# Design review: a minibinder for an Evansella HPr family protein

A leucine on one of the target's helices was the landmark of this site, surrounded in the starting model by side chains from the binder's first helix and the loop after it. The target was an HPr family phosphocarrier protein from Evansella, and the binder was a 75-residue minibinder. Every structure and binding outcome described here was predicted by computer, not measured.

Target sequence: MKEKTIIIPEPGLHPEAVSNLVQLAGTYVSSLTISYHGKTVDLKSILGVLSLGIPAGTEIKIIADGEDETDALENIADYFNKQKSA

Starting binder: SNEAEIRRNRRVLRIVGILEKTYRMLKSGEHDEEVKDEESKRRVKRQLRDTARELLKMPISPKIRRRIRRLLREI

Co-folded model of the target and the binder:
């Protein structure tokens, strides 16, 4: 089990960004959850992630547990970094 | 330019499709146990509406604009 703290870049986790994130998360075998303000949801669920209402500039935690947990965290973090470089 | 306009309309149309699909999933109630309470459903709906309203501020084709307004009436 591994976890990583990420600051949500502009323009935030709007529906298009969440759709892309959920699709990426779905390619991994590991359990993936996102934590925000004491609430945790399945990162592979677009409805779950949207229900959190996470704004840009917010710190969140991603928890990965499974055989590909390291690859999952690295690629998800890279996804957020690529949004920042725009 | 015409290239920028075409690219913008295509991206907006793709986003509208995501909004429509997400709303269908929310209405069905069959896909996500984590979104069962009314407050969570309202938060999802608010995000869909907010995104749709931001899209209407963009210079998009009348056909796309009408589709977004129809979606907003349903949410």
């Amino acid at each position: 089990m591994k976890e990583k703290t990420i600051i949500i870049p502009e323009p935030g986790l709007h529906p298009e960004a969440v759709s892309n994130l959920v699709q990426l998360a779905g390619t991994y075998v590991s359990s993936l959850t996102i934590s925000y303000h004491g609430k945790t949801v399945d990162l592979k669920s677009i409805l779950g992630v949207l229900s959190l209402g996470i704004p840009a500039g917010t710190e969140i935690k991603i928890i990965a547990d499974g055989e590909d947990e390291t690859d999952a965290l690295e690629n998800i973090a890279d996804y957020f970094n690529k949004q920042k470089s725009a | 330019s015409n290239e920028a306009e075409i690219r913008r309309n295509r991206r907006v149309l793709r986003i509208v499709g995501i909004l429509e699909k997400t709303y269908r999933m929310l209405k069905s109630g069959e896909h996500d146990e984590e979104v069962k309470d009314e407050e969570s459903k309202r938060r999802v709906k608010r995000q869909l509406r907010d995104t749709a309203r931001e899209l209407l501020k963009m210079p998009i084709s009348p056909k796309i604009r009408r589709r977004i307004r129809r979606l907003l009436r349903e949410i």

That leucine, target L47, met binder M25, L26, D32 and V35. Binder helix 1 also covered target P15 and formed salt bridges to target E16, the loop reached target V41 and D42, and helix 2 lay against target L50 and S51. Below, residues belong to the binder unless marked as the target's. Each design was made from the incumbent, the best design so far, and compared with it.

## The helices facing target E16 and L50

R11->M/S40->V/Q47->M was predicted to bind far more weakly than the start. R11 had formed a salt bridge with target E16, S40 had grazed target S51, and Q47 had rested on target L50 and hydrogen-bonded to its backbone. The mutant could not be placed reliably on the target, and no single mutation could be blamed.

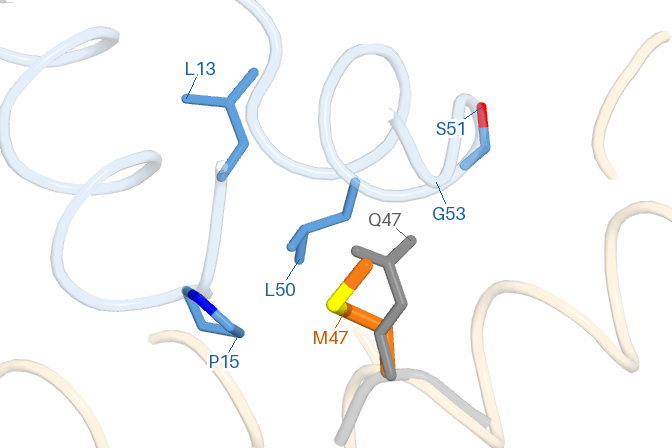
Q47->M near target P15, L50 and S51, with the old side chain in gray, the new one in orange and target residues in blue. Dashes in these pictures mark polar contacts in a single prediction; only those that persist from model to model count as bonds in the text.

I15->V was expected to leave binding about the same. Valine sat against target E16 as isoleucine had, suggesting that a slightly smaller branched side chain sufficed. R14 lost its hydrogen bond to target N20 at no evident cost.

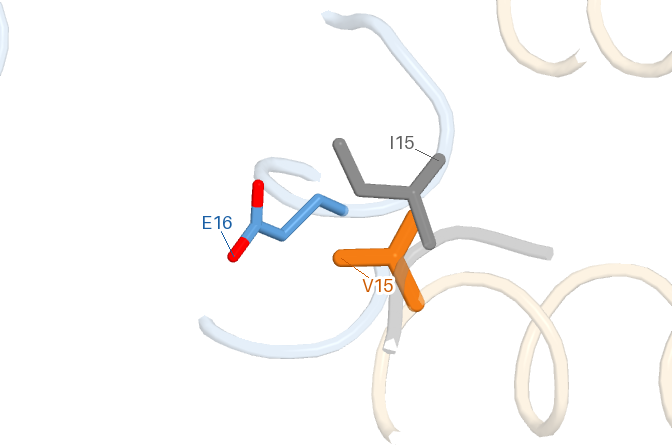
I15->V beside target E16.

## The loop and helix 2 around target S51

Predicted binding held steady with E34->M/V35->N/R43->Q. E34 had touched target V41 and hydrogen-bonded to the backbone of target D42, whereas methionine lay on target L47 and S51. N35 kept little of valine's contact with target L47. Q43 touched target S51 and G53, giving up arginine's hydrogen bond to the target S51 backbone but also removing a positive charge near target K39. Gains and losses may have cancelled.

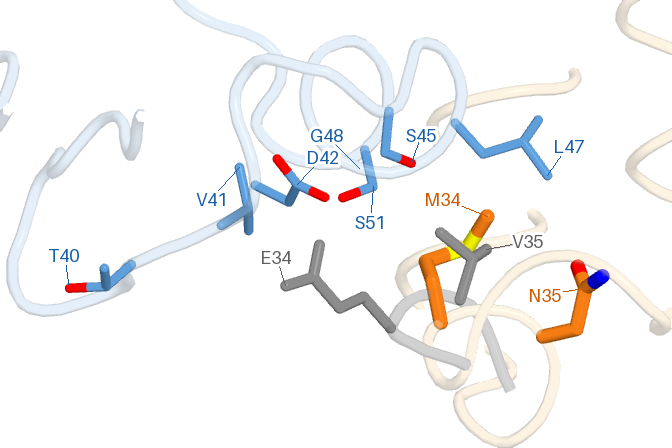
E34->M/V35->N with target V41, D42, L47 and S51.

V35->L/S40->M/Q47->R was predicted to impair binding. L35 stayed on target L47, M40 made fuller contact with target S51, and R47 hydrogen-bonded to the backbones of target L13 and L50. However, position 47 no longer packed against target L50, and E34 lost its contact with target V41. The larger side chains may have fitted less well, though their effects could not be separated.

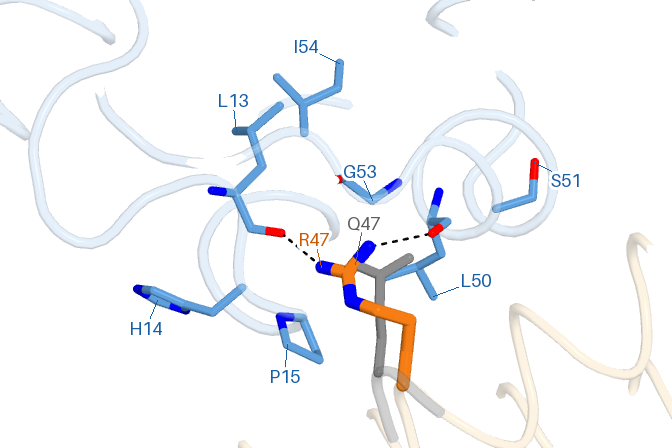
Q47->R with target L13, P15 and L50.

On its own, R43->Y was expected to hurt. Tyrosine lay against target S51 and G53 without arginine's backbone hydrogen bond, and Q47 lost its bond to target L50. Glutamine had made similar contacts at position 43 in a neutral design, so the ring's bulk was a plausible cause.

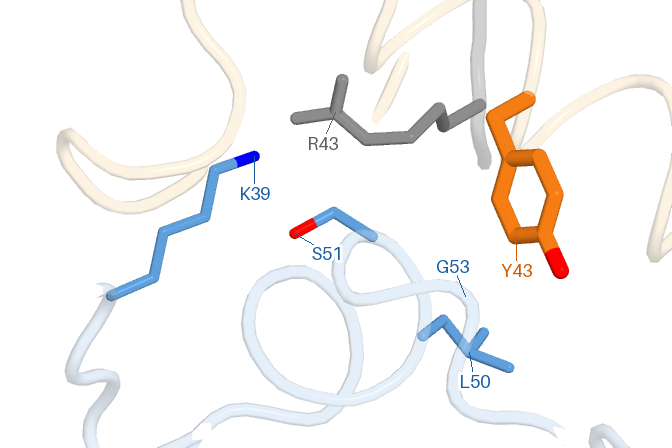
R43->Y near target K39, S51 and G53.

The E34->L design was also predicted to bind more weakly. Leucine only brushed target G48 and S51, abandoning glutamate's contacts with target V41 and D42, and Q47 again lost its hydrogen bond. A hydrocarbon side chain cannot hydrogen-bond to the target's strand. The earlier methionine may have been offset by its new packing or its companion mutations.

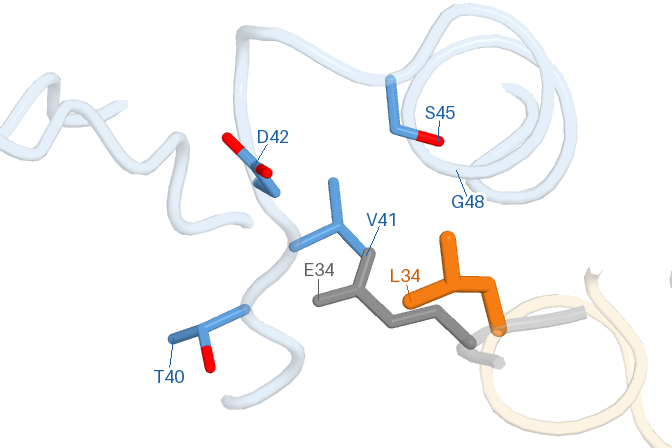
E34->L with target V41, D42 and G48.

## Charged side chains around the rim

R11->K made no appreciable difference to predicted binding. Lysine scarcely reached target E16, so the salt bridge from this position disappeared. R14 still paired with that glutamate, which may have been enough.

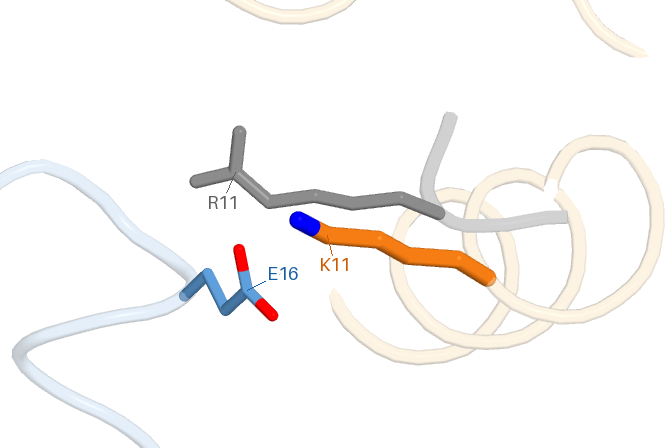
R11->K beside target E16.

D32->P was likewise expected to be neutral. Proline kept the contact with target L47 but lost aspartate's hydrogen bond to target S45, suggesting that this bond was dispensable.

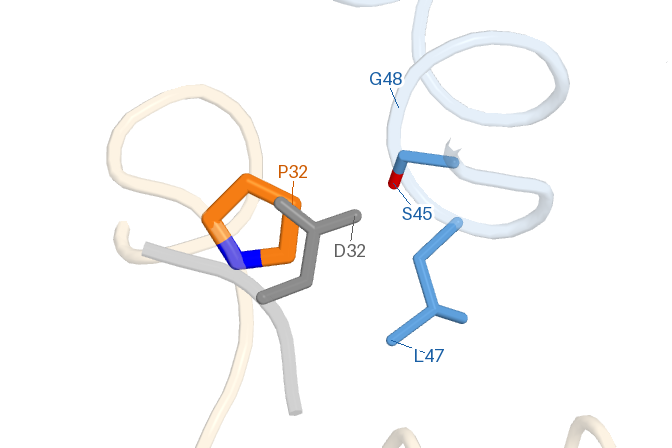
D32->P with target S45, L47 and G48.

R43->P was predicted to impair binding severely. Proline still touched target S51, but without the hydrogen bond to its backbone. Position 43 lay within helix 2, where proline's ring and missing amide hydrogen probably disturbed the helix. The starting design remained the incumbent.

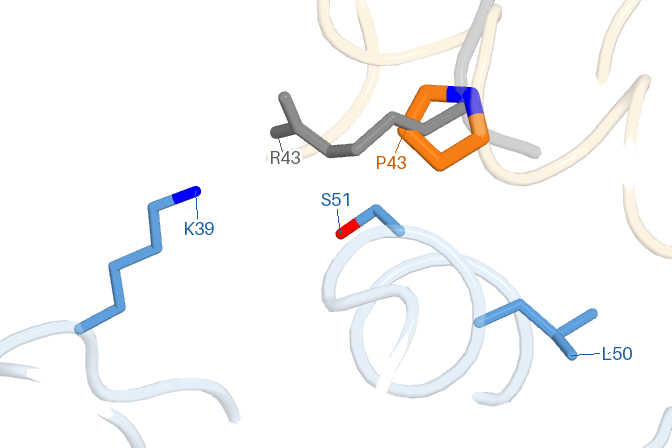
R43->P near target K39, L50 and S51.

M25->L/E33->K/E34->D was predicted to bind more tightly and became the incumbent. In helix 1, L25 kept methionine's contact with target L47 but not with target I46. K33 just reached target D42, where E33 had made no steady contact, and D34 preserved glutamate's contacts with target V41 and D42. Reversing a charge near an acidic residue may have helped, as may holding the backbone with a shorter, less flexible side chain, but no mutation was tested alone.

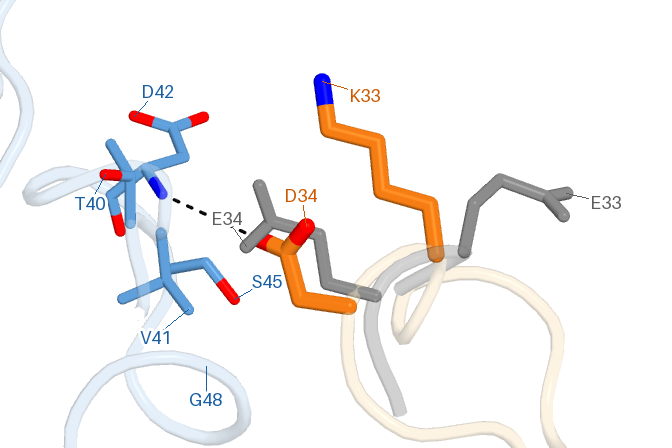
E33->K/E34->D with target V41, D42 and S45.

## The nonpolar surface from target P15 to L47

Added to the new incumbent, I15->K/V44->L/L48->W was expected to hurt badly. I15 had rested on target E16 and V44 on target L50 and S51, while L48 had grazed target P15. No dependable binding arrangement emerged. Crowding by the larger helix 2 side chains was one possible cause.

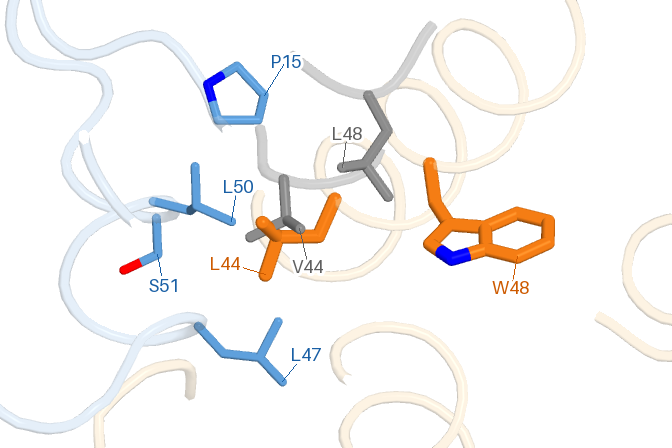
V44->L/L48->W with target P15, L50 and S51.

Much weaker binding was also predicted for I18->H/L26->W/D32->F. I18 had spanned target P15, E16 and S19, and L26 and D32 had flanked target L47. Aromatic rings may not have fitted these spaces, but the mutant's placement was too uncertain to tell.

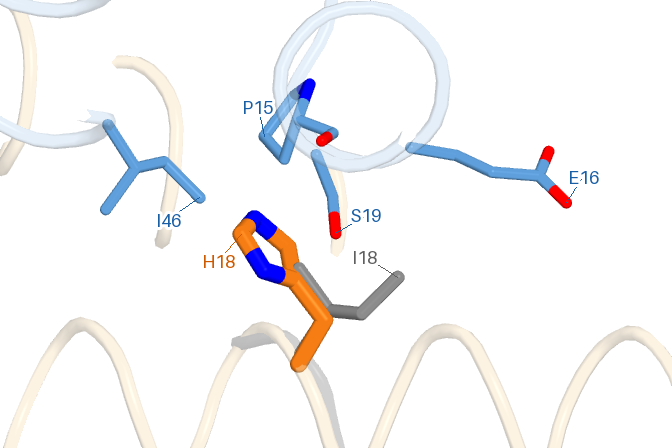
I18->H, with the variant laid onto the incumbent's pose, near target P15, E16 and S19.

I15->A was predicted to weaken binding. Alanine hardly reached target E16. Although L48 gained contact with target P15, packing was lost between I18 and target P15, R43 and target S51, and Q47 and target L50. Since valine had been tolerated, position 15 seemed to need more than a methyl group.

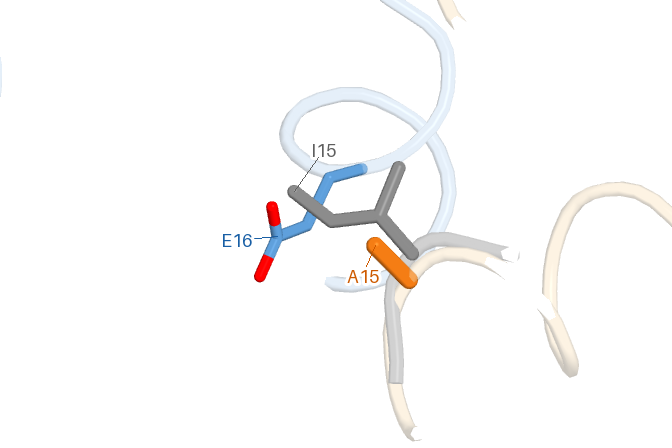
I15->A beside target E16.

The I18->V/V35->A/V44->A design was predicted to bind far more weakly. It shortened side chains that had covered target P15, L47 and L50, respectively, and gave no trustworthy model of the complex. Burying less nonpolar surface was a likely explanation.

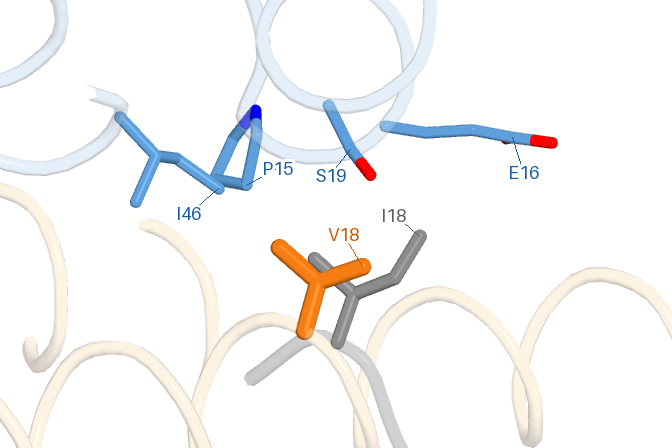
I18->V with target P15, E16 and S19.

T22->D/H31->T/K33->R was expected to hurt greatly. T22 had lightly touched target I46, L47 and L50, H31 had lacked a steady partner, and K33 had skimmed target D42. The new contacts could not be established. A carboxylate beside that nonpolar patch would be costly to bury, making D22 a suspect, though an unproven one.

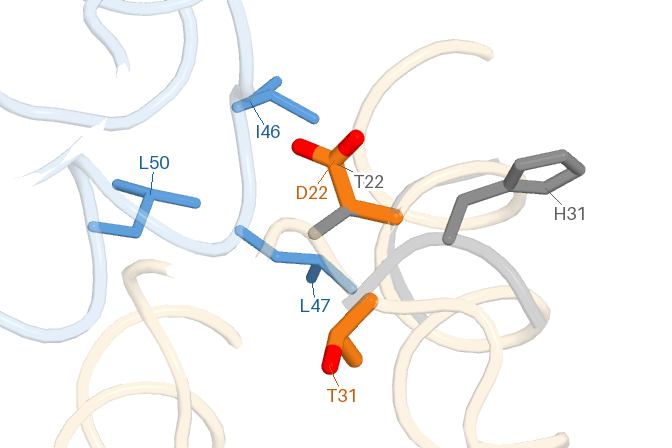
T22->D/H31->T, with the variant laid onto the incumbent's pose, shown with target I46, L47 and L50.

## Polar positions on helix 2 and the loop

R43->N left predicted binding essentially unchanged and was not kept. Asparagine preserved both the packing and the backbone hydrogen bond at target S51 while removing the charge near target K39. V35 gained contact with target S51, and Q47 lost its packing on target L50. Relieving the like charges apparently brought little net benefit.

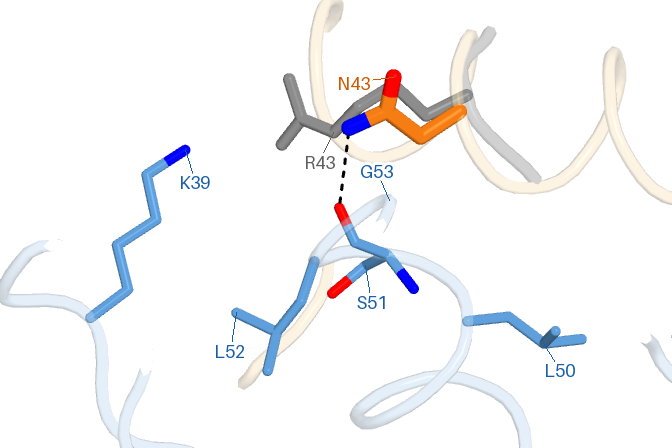
R43->N near target K39, L50 and S51.

Q47->S was predicted to improve binding, and this design became the incumbent. Serine only brushed target P15 and L50, giving up glutamine's packing and hydrogen bond at target L50, while V35 gained contact with target S51. These contacts did not readily explain the gain, since the V35 contact had also appeared with R43->N. A smaller side chain may have let helix 2 settle more comfortably.

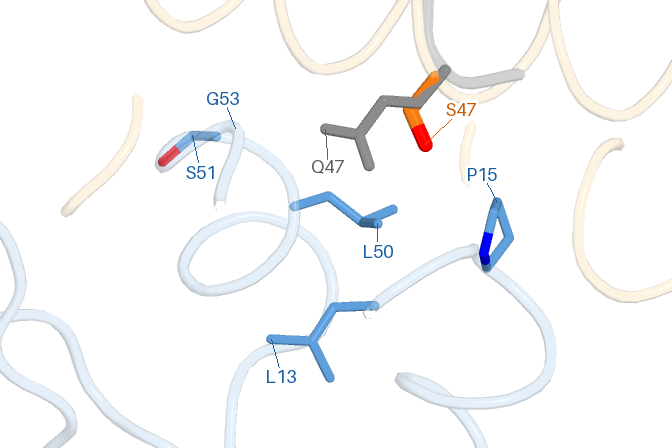
Q47->S with target P15, L50 and S51.

K33->Y was expected neither to help nor to hurt, and the incumbent stood. In this background, neither lysine nor tyrosine made steady contact with the target.

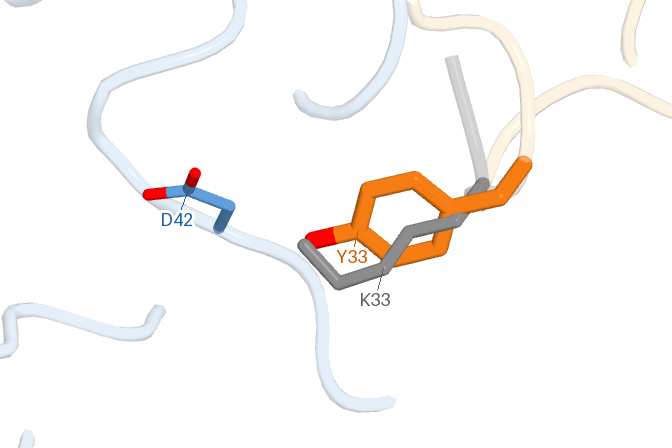
K33->Y shown with target D42.

## The whole interface

The best design carried M25->L/E33->K/E34->D/Q47->S. It was predicted to bind far more tightly than the start, with a confidently modelled interface.

Final binder: SNEAEIRRNRRVLRIVGILEKTYRLLKSGEHDKDVKDEESKRRVKRSLRDTARELLKMPISPKIRRRIRRLLREI

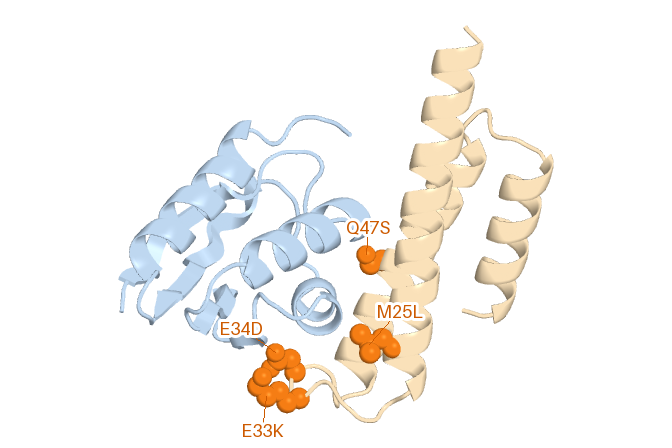
The final complex, with the target in pale blue, the binder in pale orange and side chains that differ from the start as orange spheres.

The predictions favored medium-sized aliphatic side chains over the target's nonpolar surface: I18 and L19 on target P15, joined by T51; L25, L26 and V35 around target L47; and V44 on target L50 and S51. Against target E16, they favored isoleucine or valine at position 15. R11 and R14 supplied salt bridges there, although lysine was tolerated at position 11.

Among the polar positions, the predictions favored an acidic residue at 34 to hydrogen-bond to the target D42 backbone, arginine or asparagine at 43 for the target S51 backbone, and a small serine at 47. Position 32 tolerated proline and position 33 tyrosine.

They argued against proline or tyrosine at 43, leucine at 34 and alanine at 15. With less certainty about individual mutations, they also argued against enlarging or trimming several packing residues at once, or placing a charge beside target I46, L47 and L50.